# Nanobody variants against DivIVA

The target is cell division protein DivIVA from unclassified Candidatus Rokubacteria.

Target sequence: MADRYFNPADVEALIPELTAVMERIRDARRDVMAVEERMKTEQQRITMAGGAAFDRDAWRADQERRERLIERMRTGLEAITRLGGVTKDLDLGLVDFPHMREGREVNLCWKFGEKAIGYWHGLDEGYAGRKPL

Starting nanobody, numbered sequentially along the chain: EVQLVESGGGLVQPGGSLTLSCAASGSLLRFNAIAWYRQAPGKKRELVAGIINLLETKYMDSVKGRFTISRDNAKNSVYLQMNSLRAEDTAVYYCAASRSGDIFPVSSPKYWGQGTLVTVSS

The predicted pose of the binder on its target:
Amino acid sequence: MADRYFNPADVEALIPELTAVMERIRDARRDVMAVEERMKTEQQRITMAGGAAFDRDAWRADQERRERLIERMRTGLEAITRLGGVTKDLDLGLVDFPHMREGREVNLCWKFGEKAIGYWHGLDEGYAGRKPL
Amino acid sequence: EVQLVESGGGLVQPGGSLTLSCAASGSLLRFNAIAWYRQAPGKKRELVAGIINLLETKYMDSVKGRFTISRDNAKNSVYLQMNSLRAEDTAVYYCAASRSGDIFPVSSPKYWGQGTLVTVSS
């Protein structure tokens, strides 16, 4: 059982913060992938050059940036958890909130970009199975 | 395309320990879930342990307290520490990844490694 249950109005009050936090998570994830692609390209270049022209300081800076961005993602995900949400999908930006519906435990389903809480699904269902309230 | 390669399988005595590793050729951060599955001869493949969205871990009941899943995002690697091994843990272990965080109740992963054999026998 969940530690607390939310009504649609409870979650709707969180949507501005959910939106801002999810945006930061998704931006950081995109930026990590860009840093990793840059590091992969540089590693290939150095390998082809037999180690010549390796810029140790630039590589270290990229490693540090990657770690900062990963930490930003982790912090954002923890913030959603503290709000009571369970993040399900970062591509769609899905967050579920525990809800009691007609005596049954279900999830309220929020997708990044939605301005109201309009959907629910059972605990054994996901986004594709969500139903209007 | 991300490739997943498992290692660390082998023969171990009951009560022993093994650490499985899964190395990815690209970023695992594109996936919402990373998991270990196993398949024993004549049985269905089953979820052993998973990490959802960098934070949440899940374990099948029979391995709770004995197995630990972890990840190292800098190395694009996932690990399964297996302690107190039993004959019933004998299986091919697979590393898998999914873009959906719902893999445990709803969907199967789309990305799979080739597997590593773990044999628990005297």

All structures and binding effects here are computational predictions, not experimental measurements.

## Isoleucine in place of Asp102

Per the model, isoleucine in place of the binder's Asp102 probably lowers affinity. The CDR3 aspartate only grazes target Lys88, Gly126 and Tyr127, and the variant cannot be placed reliably, so contacts leave the loss unexplained. The starting design remains the parent sequence.

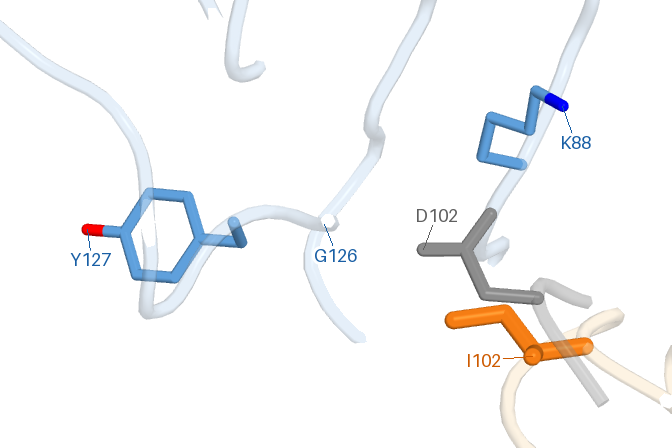
Isoleucine (orange) in place of Asp102 (gray), with target Lys88, Gly126 and Tyr127 (blue). The close-ups each come from a single predicted structure, whose polar contacts are dashed; a bond that most other predictions lack is treated as absent in the text.

## Valine in place of Asn32

Valine in place of Asn32 in CDR1 is predicted to disfavor complex formation. Asparagine rests against target Asp89 and Leu90 and hydrogen-bonds to the Leu90 backbone. Valine's side chain cannot make that bond, which may matter, though the variant's pose is uncertain. Asn32 stays.

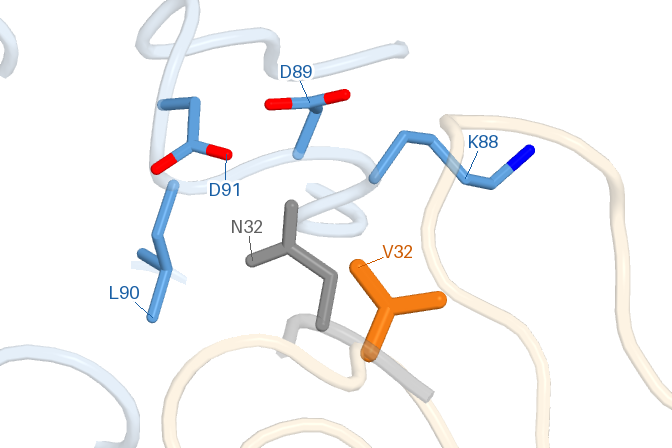
Valine in place of Asn32, with target Asp89, Leu90 and Asp91.

## Asparagine in place of Glu56

With asparagine in place of Glu56, the variant's predicted affinity probably rises above the parent sequence's. This CDR2 position brushes target Val86 before the swap, and Val86 and Thr87 after, too small a difference to explain the gain. Asn56 is carried forward.

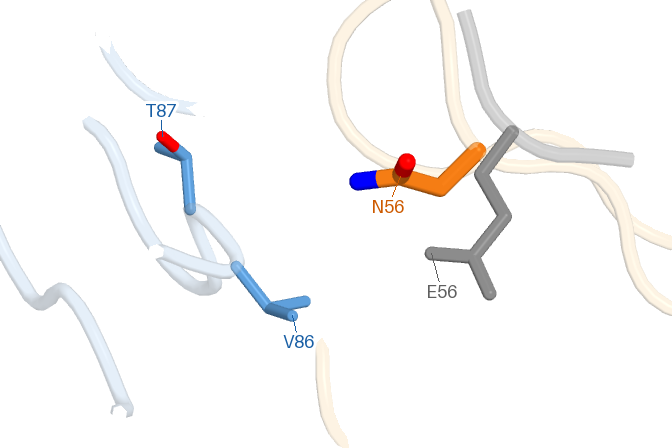
Asparagine in place of Glu56, with target Val86 and Thr87.

## Isoleucine in place of Leu55

Should the binder carry isoleucine in place of Leu55, its affinity is expected to rise. This CDR2 side chain keeps Leu77 and Glu78 on a target helix but gives up Arg74. Elsewhere, binder Asn53 now meets target Leu90, while binder Asn56 and Asp102 hydrogen-bond to the backbones of target Thr87 and Tyr127, respectively. Branching closer to the backbone may let the loops settle better. Ile55 joins the parent sequence.

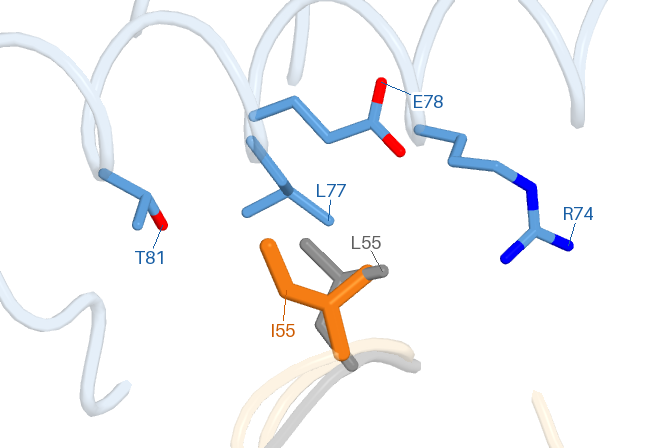
Isoleucine in place of Leu55, with target Arg74, Leu77 and Glu78.

## Phenylalanine in place of Asn53

Per the model, phenylalanine in place of Asn53 probably lowers affinity sharply. The CDR2 asparagine fits against target Leu77, Thr87 and Leu90 and hydrogen-bonds to the Thr87 and Lys88 backbones. The ring touches all four without those bonds. Binder Ile55 gains target Arg74, but binder Leu29, Arg30 and Leu54 lose contacts with target Ile70, Arg29 and Leu77, respectively, suggesting that the bulk displaces the binder. The swap is dropped.

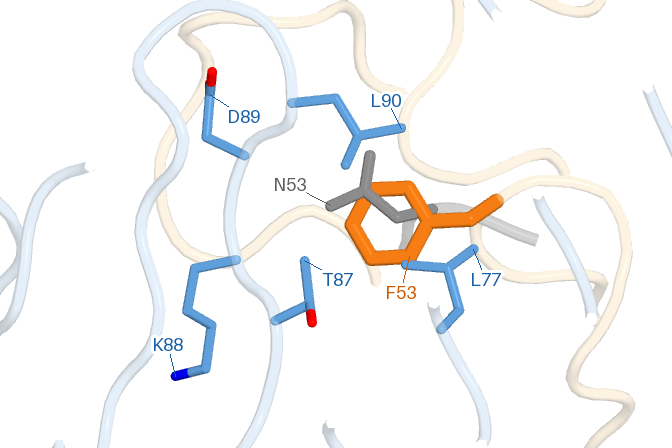
Phenylalanine in place of Asn53, with target Leu77, Thr87, Lys88 and Leu90.

## Aspartate in place of Asn32

Aspartate in place of Asn32 is predicted to strongly disfavor complex formation. In the current parent sequence, asparagine hydrogen-bonds to target Asp89, Asp91 and the Leu90 backbone. Aspartate keeps only the backbone bond and sets a negative charge beside Asp89, so repulsion is a likely cause. Binder Asn53 and Asn56 also each lose a bond to the target strand. Asn32 is retained.

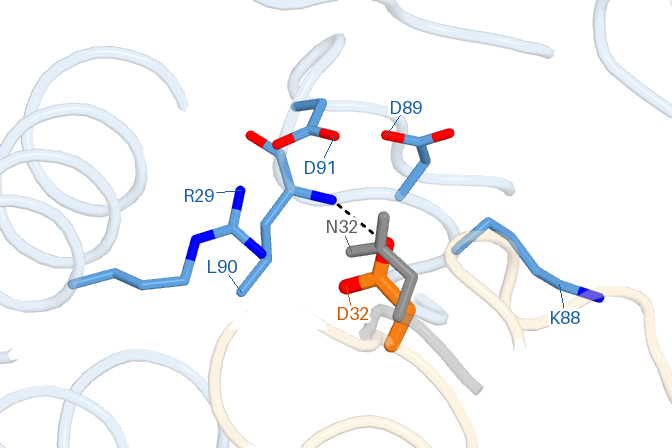
Aspartate in place of Asn32, with target Asp89, Leu90 and Asp91.

## Aspartate in place of Asn53

With aspartate in place of Asn53, the variant's computed affinity probably sinks below the parent sequence's. Aspartate still touches target Leu77 and Thr87 but loses Leu90 and both backbone bonds, and binder Asn32, Asn56 and Asp102 each shed a hydrogen bond. Holding a charge against nonpolar Leu77 may be costly. The swap is set aside.

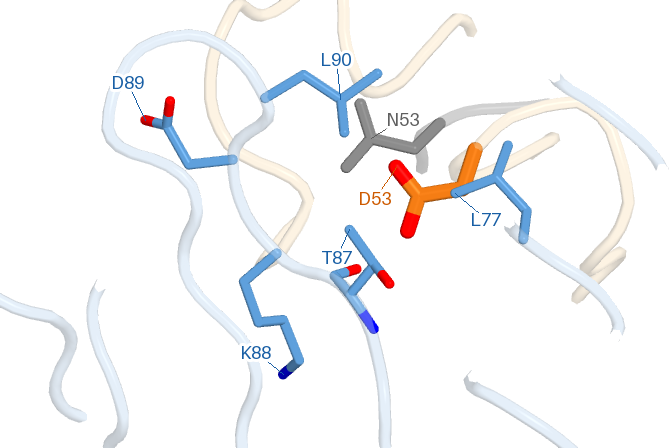
Aspartate in place of Asn53, with target Leu77, Thr87, Lys88 and Leu90.

## Aspartate in place of Ser27

Should the binder carry aspartate in place of Ser27, its affinity is expected to fall steeply. The CDR1 serine hydrogen-bonds to target Glu36. Trading its hydroxyl for a carboxylate plausibly turns that attraction into repulsion, although there is no dependable pose to confirm it. Ser27 stays.

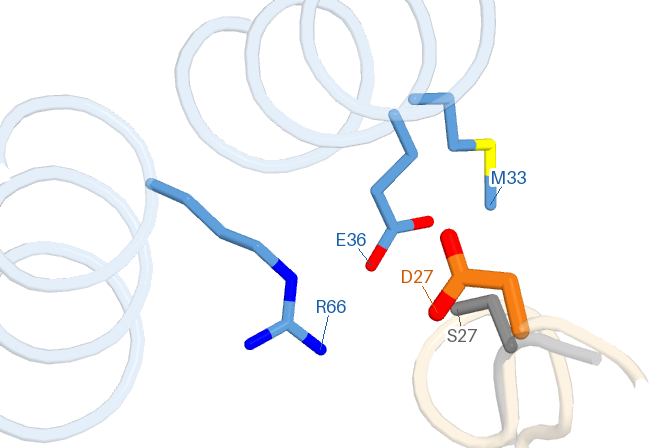
Aspartate in place of Ser27, laid onto the earlier design's pose, with target Met33, Glu36 and Arg66.

## Threonine in place of Ile103

Per the model, threonine in place of Ile103 probably boosts affinity. The CDR3 isoleucine has no lasting target contact, whereas threonine skims target Glu125 and Gly126. Nearby, the backbone of binder Gly101 gains a hydrogen bond to target Asp89, binder Asp102 meets target Leu94, and binder Val106 meets target Asp124. A smaller, polar residue may help CDR3 settle against this acidic target loop. Thr103 is carried forward.

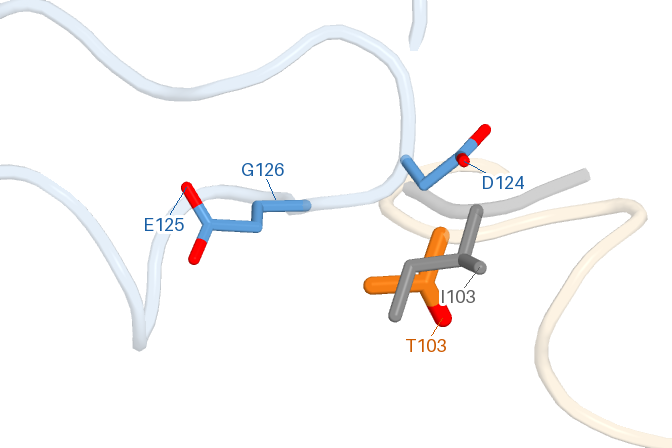
Threonine in place of Ile103, with target Asp124, Glu125 and Gly126.

## Glutamate in place of Arg30

Glutamate in place of Arg30 likely leaves modelled complex formation unaffected. Either CDR1 residue lies against target Met33 and hydrogen-bonds through its own backbone to target Arg29. Neither contact needs a particular charge, which may explain the tolerance. The parent sequence keeps Arg30.

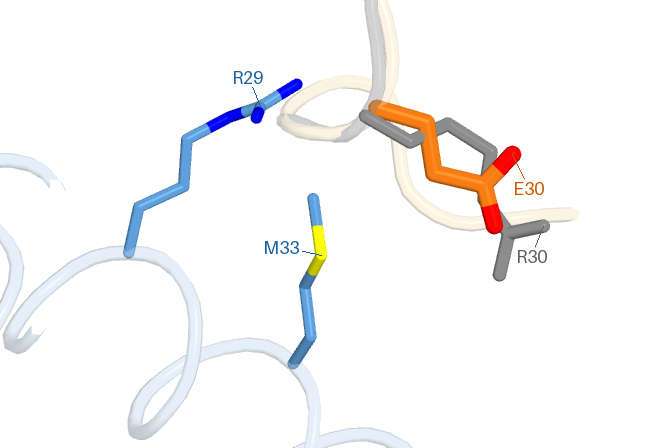
Glutamate in place of Arg30, with target Arg29 and Met33.

## Valine in place of Ile52

With valine in place of Ile52, the variant's predicted affinity probably stays level with the parent sequence's. Both CDR2 side chains make only glancing contact with target Thr87 and Lys88, so the extra carbon seems to add little. Ile52 remains.

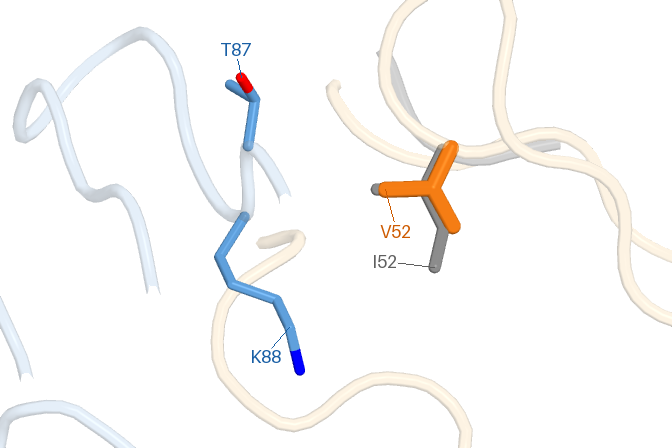
Valine in place of Ile52, with target Thr87 and Lys88.

## Tryptophan in place of Ile55

Should the binder carry tryptophan in place of Ile55, its affinity is predicted to fall greatly. The indole keeps target Leu77 but trades Glu78 for Arg74, and binder Asn53 loses its own contact with Leu77. This helix surface appears to suit a compact side chain better than a broad ring. Ile55 stays.

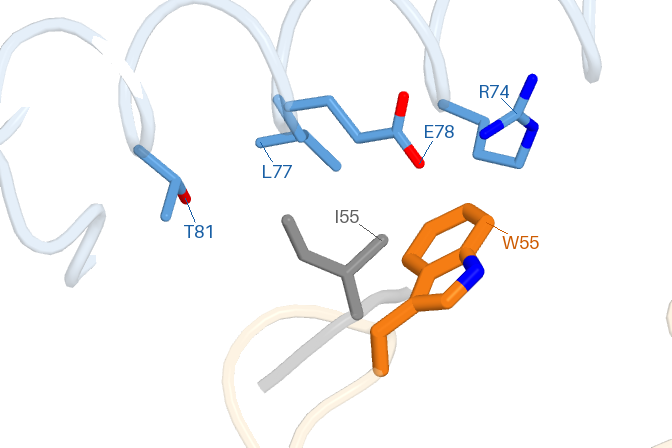
Tryptophan in place of Ile55, with target Arg74, Leu77 and Glu78.

## Alanine in place of Asn53

Per the model, alanine in place of Asn53 probably boosts affinity. Alanine gives up target Leu77, Leu90 and the bonds to the Thr87 and Lys88 backbones. It sits against Thr87 instead, while binder Ile52 gains packing with target Lys88. A methyl group may let CDR2 lie closer to the strand, and asparagine's bonds may not have repaid the cost of stripping water from its amide. Ala53 enters the parent sequence.

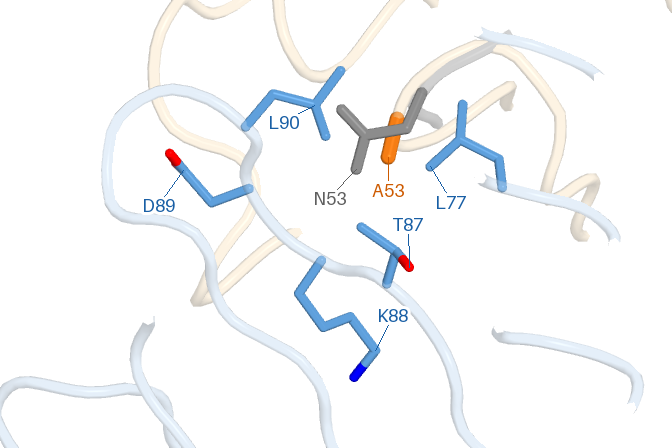
Alanine in place of Asn53, with target Leu77, Thr87, Lys88 and Leu90.

## Tyrosine in place of Asp102

Tyrosine in place of Asp102 is predicted to disfavor complex formation. Although close to the like charge of target Asp89, the aspartate now nestles against target Leu94, Gly126 and Tyr127 and hydrogen-bonds to the Tyr127 backbone. Tyrosine holds no consistent contact, perhaps because its ring does not fit there. Asp102 is retained.

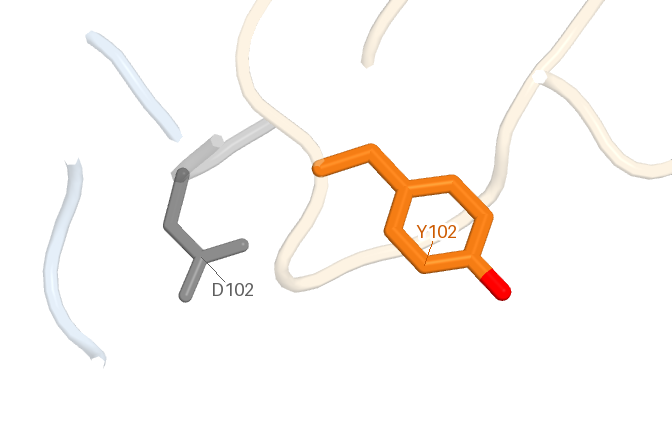
Tyrosine in place of Asp102, with the old binder laid onto the new pose and no target residue near enough to draw.

## Serine in place of Asp102

With serine in place of Asp102, the variant's computed affinity probably matches the parent sequence's. Serine lacks the backbone bond and only brushes target Lys88, Asp89, Leu94, Gly126 and Tyr127. Relief from repulsion by Asp89 may offset the looser contact. The parent sequence is unchanged.

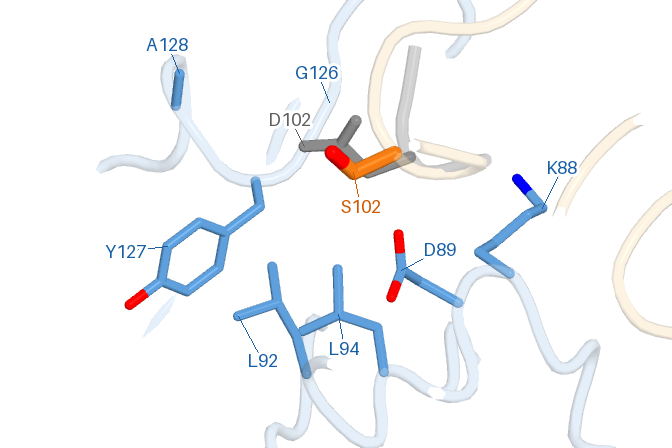
Serine in place of Asp102, with target Lys88, Asp89, Leu94, Gly126 and Tyr127.

## Leucine in place of Asn56

Should the binder carry leucine in place of Asn56, its affinity is expected to drop sharply. Asparagine hydrogen-bonds to the backbone of target Thr87, while leucine, similar in size but nonpolar, finds no stable partner. Binder Arg30 also loses its backbone bond to target Arg29. The neutral amide seems to anchor CDR2, and it stays.

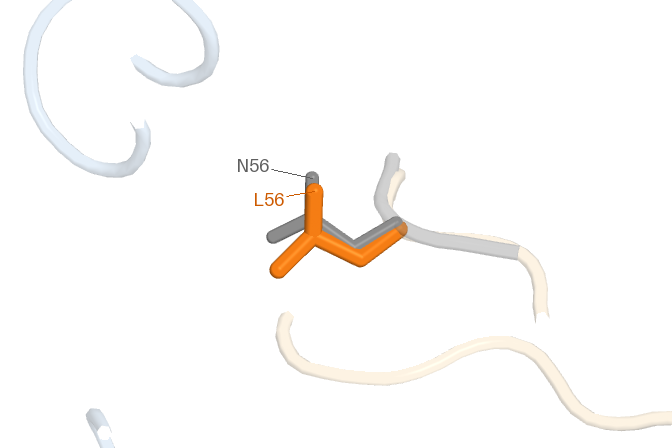
Leucine in place of Asn56, with the old binder laid onto the new pose and no target residue near enough to draw.

## Glutamate in place of Arg30, with Ala53 present

Per the model, glutamate in place of Arg30 probably does not alter affinity in this parent sequence either. The backbone bond to target Arg29 and the contact with target Met33 again survive the charge reversal. Arg30 is kept.

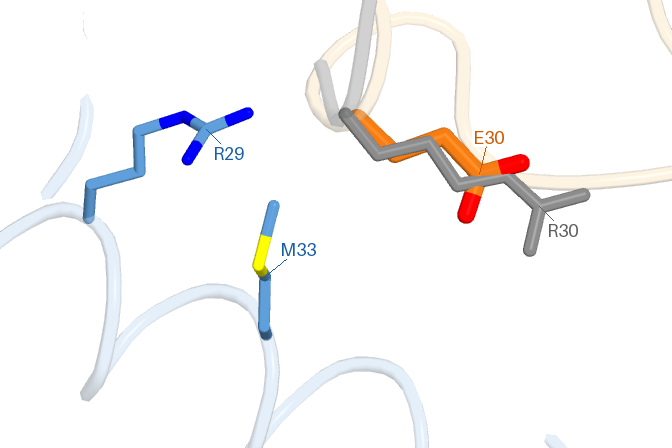
Glutamate in place of Arg30, with target Arg29 and Met33.

## Ala53, Ile55, Asn56 and Thr103 together

The best design combines these four swaps. Its predicted binding is far better than the starting nanobody's, and its interface is modelled with confidence.

Final sequence: EVQLVESGGGLVQPGGSLTLSCAASGSLLRFNAIAWYRQAPGKKRELVAGIIALINTKYMDSVKGRFTISRDNAKNSVYLQMNSLRAEDTAVYYCAASRSGDTFPVSSPKYWGQGTLVTVSS

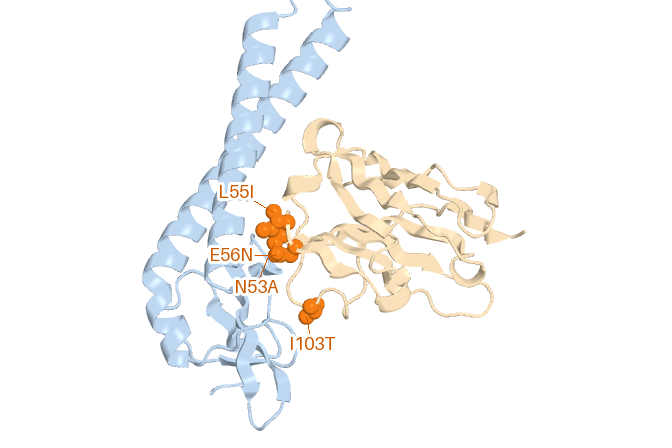
The final complex, with the target pale blue, the binder pale orange and the side chains that differ from the start as orange spheres.

## What this target wants from a binder

In CDR1, the predictions favor neutral hydrogen-bonding side chains facing the target's acids: Ser27 at target Glu36, and Asn32 at target Asp89 and Asp91. Binder position 30 accepts arginine or glutamate.

In CDR2, they favor a small Ala53 against target Thr87, an Asn56 amide bonded to that residue's backbone, and a compact, hydrophobic Ile55 against target Leu77 and Glu78. Binder Leu54, never varied, covers target Met73 and Leu77, and position 52 tolerated valine when tested beside Asn53. In CDR3, they favor small polar residues: aspartate or serine at 102 and threonine at 103.

The predictions argue most strongly against aspartate at binder positions 27 and 32, large rings at 53 and 55, and leucine at 56. They also disfavor valine at 32, aspartate at 53, and isoleucine or tyrosine at 102.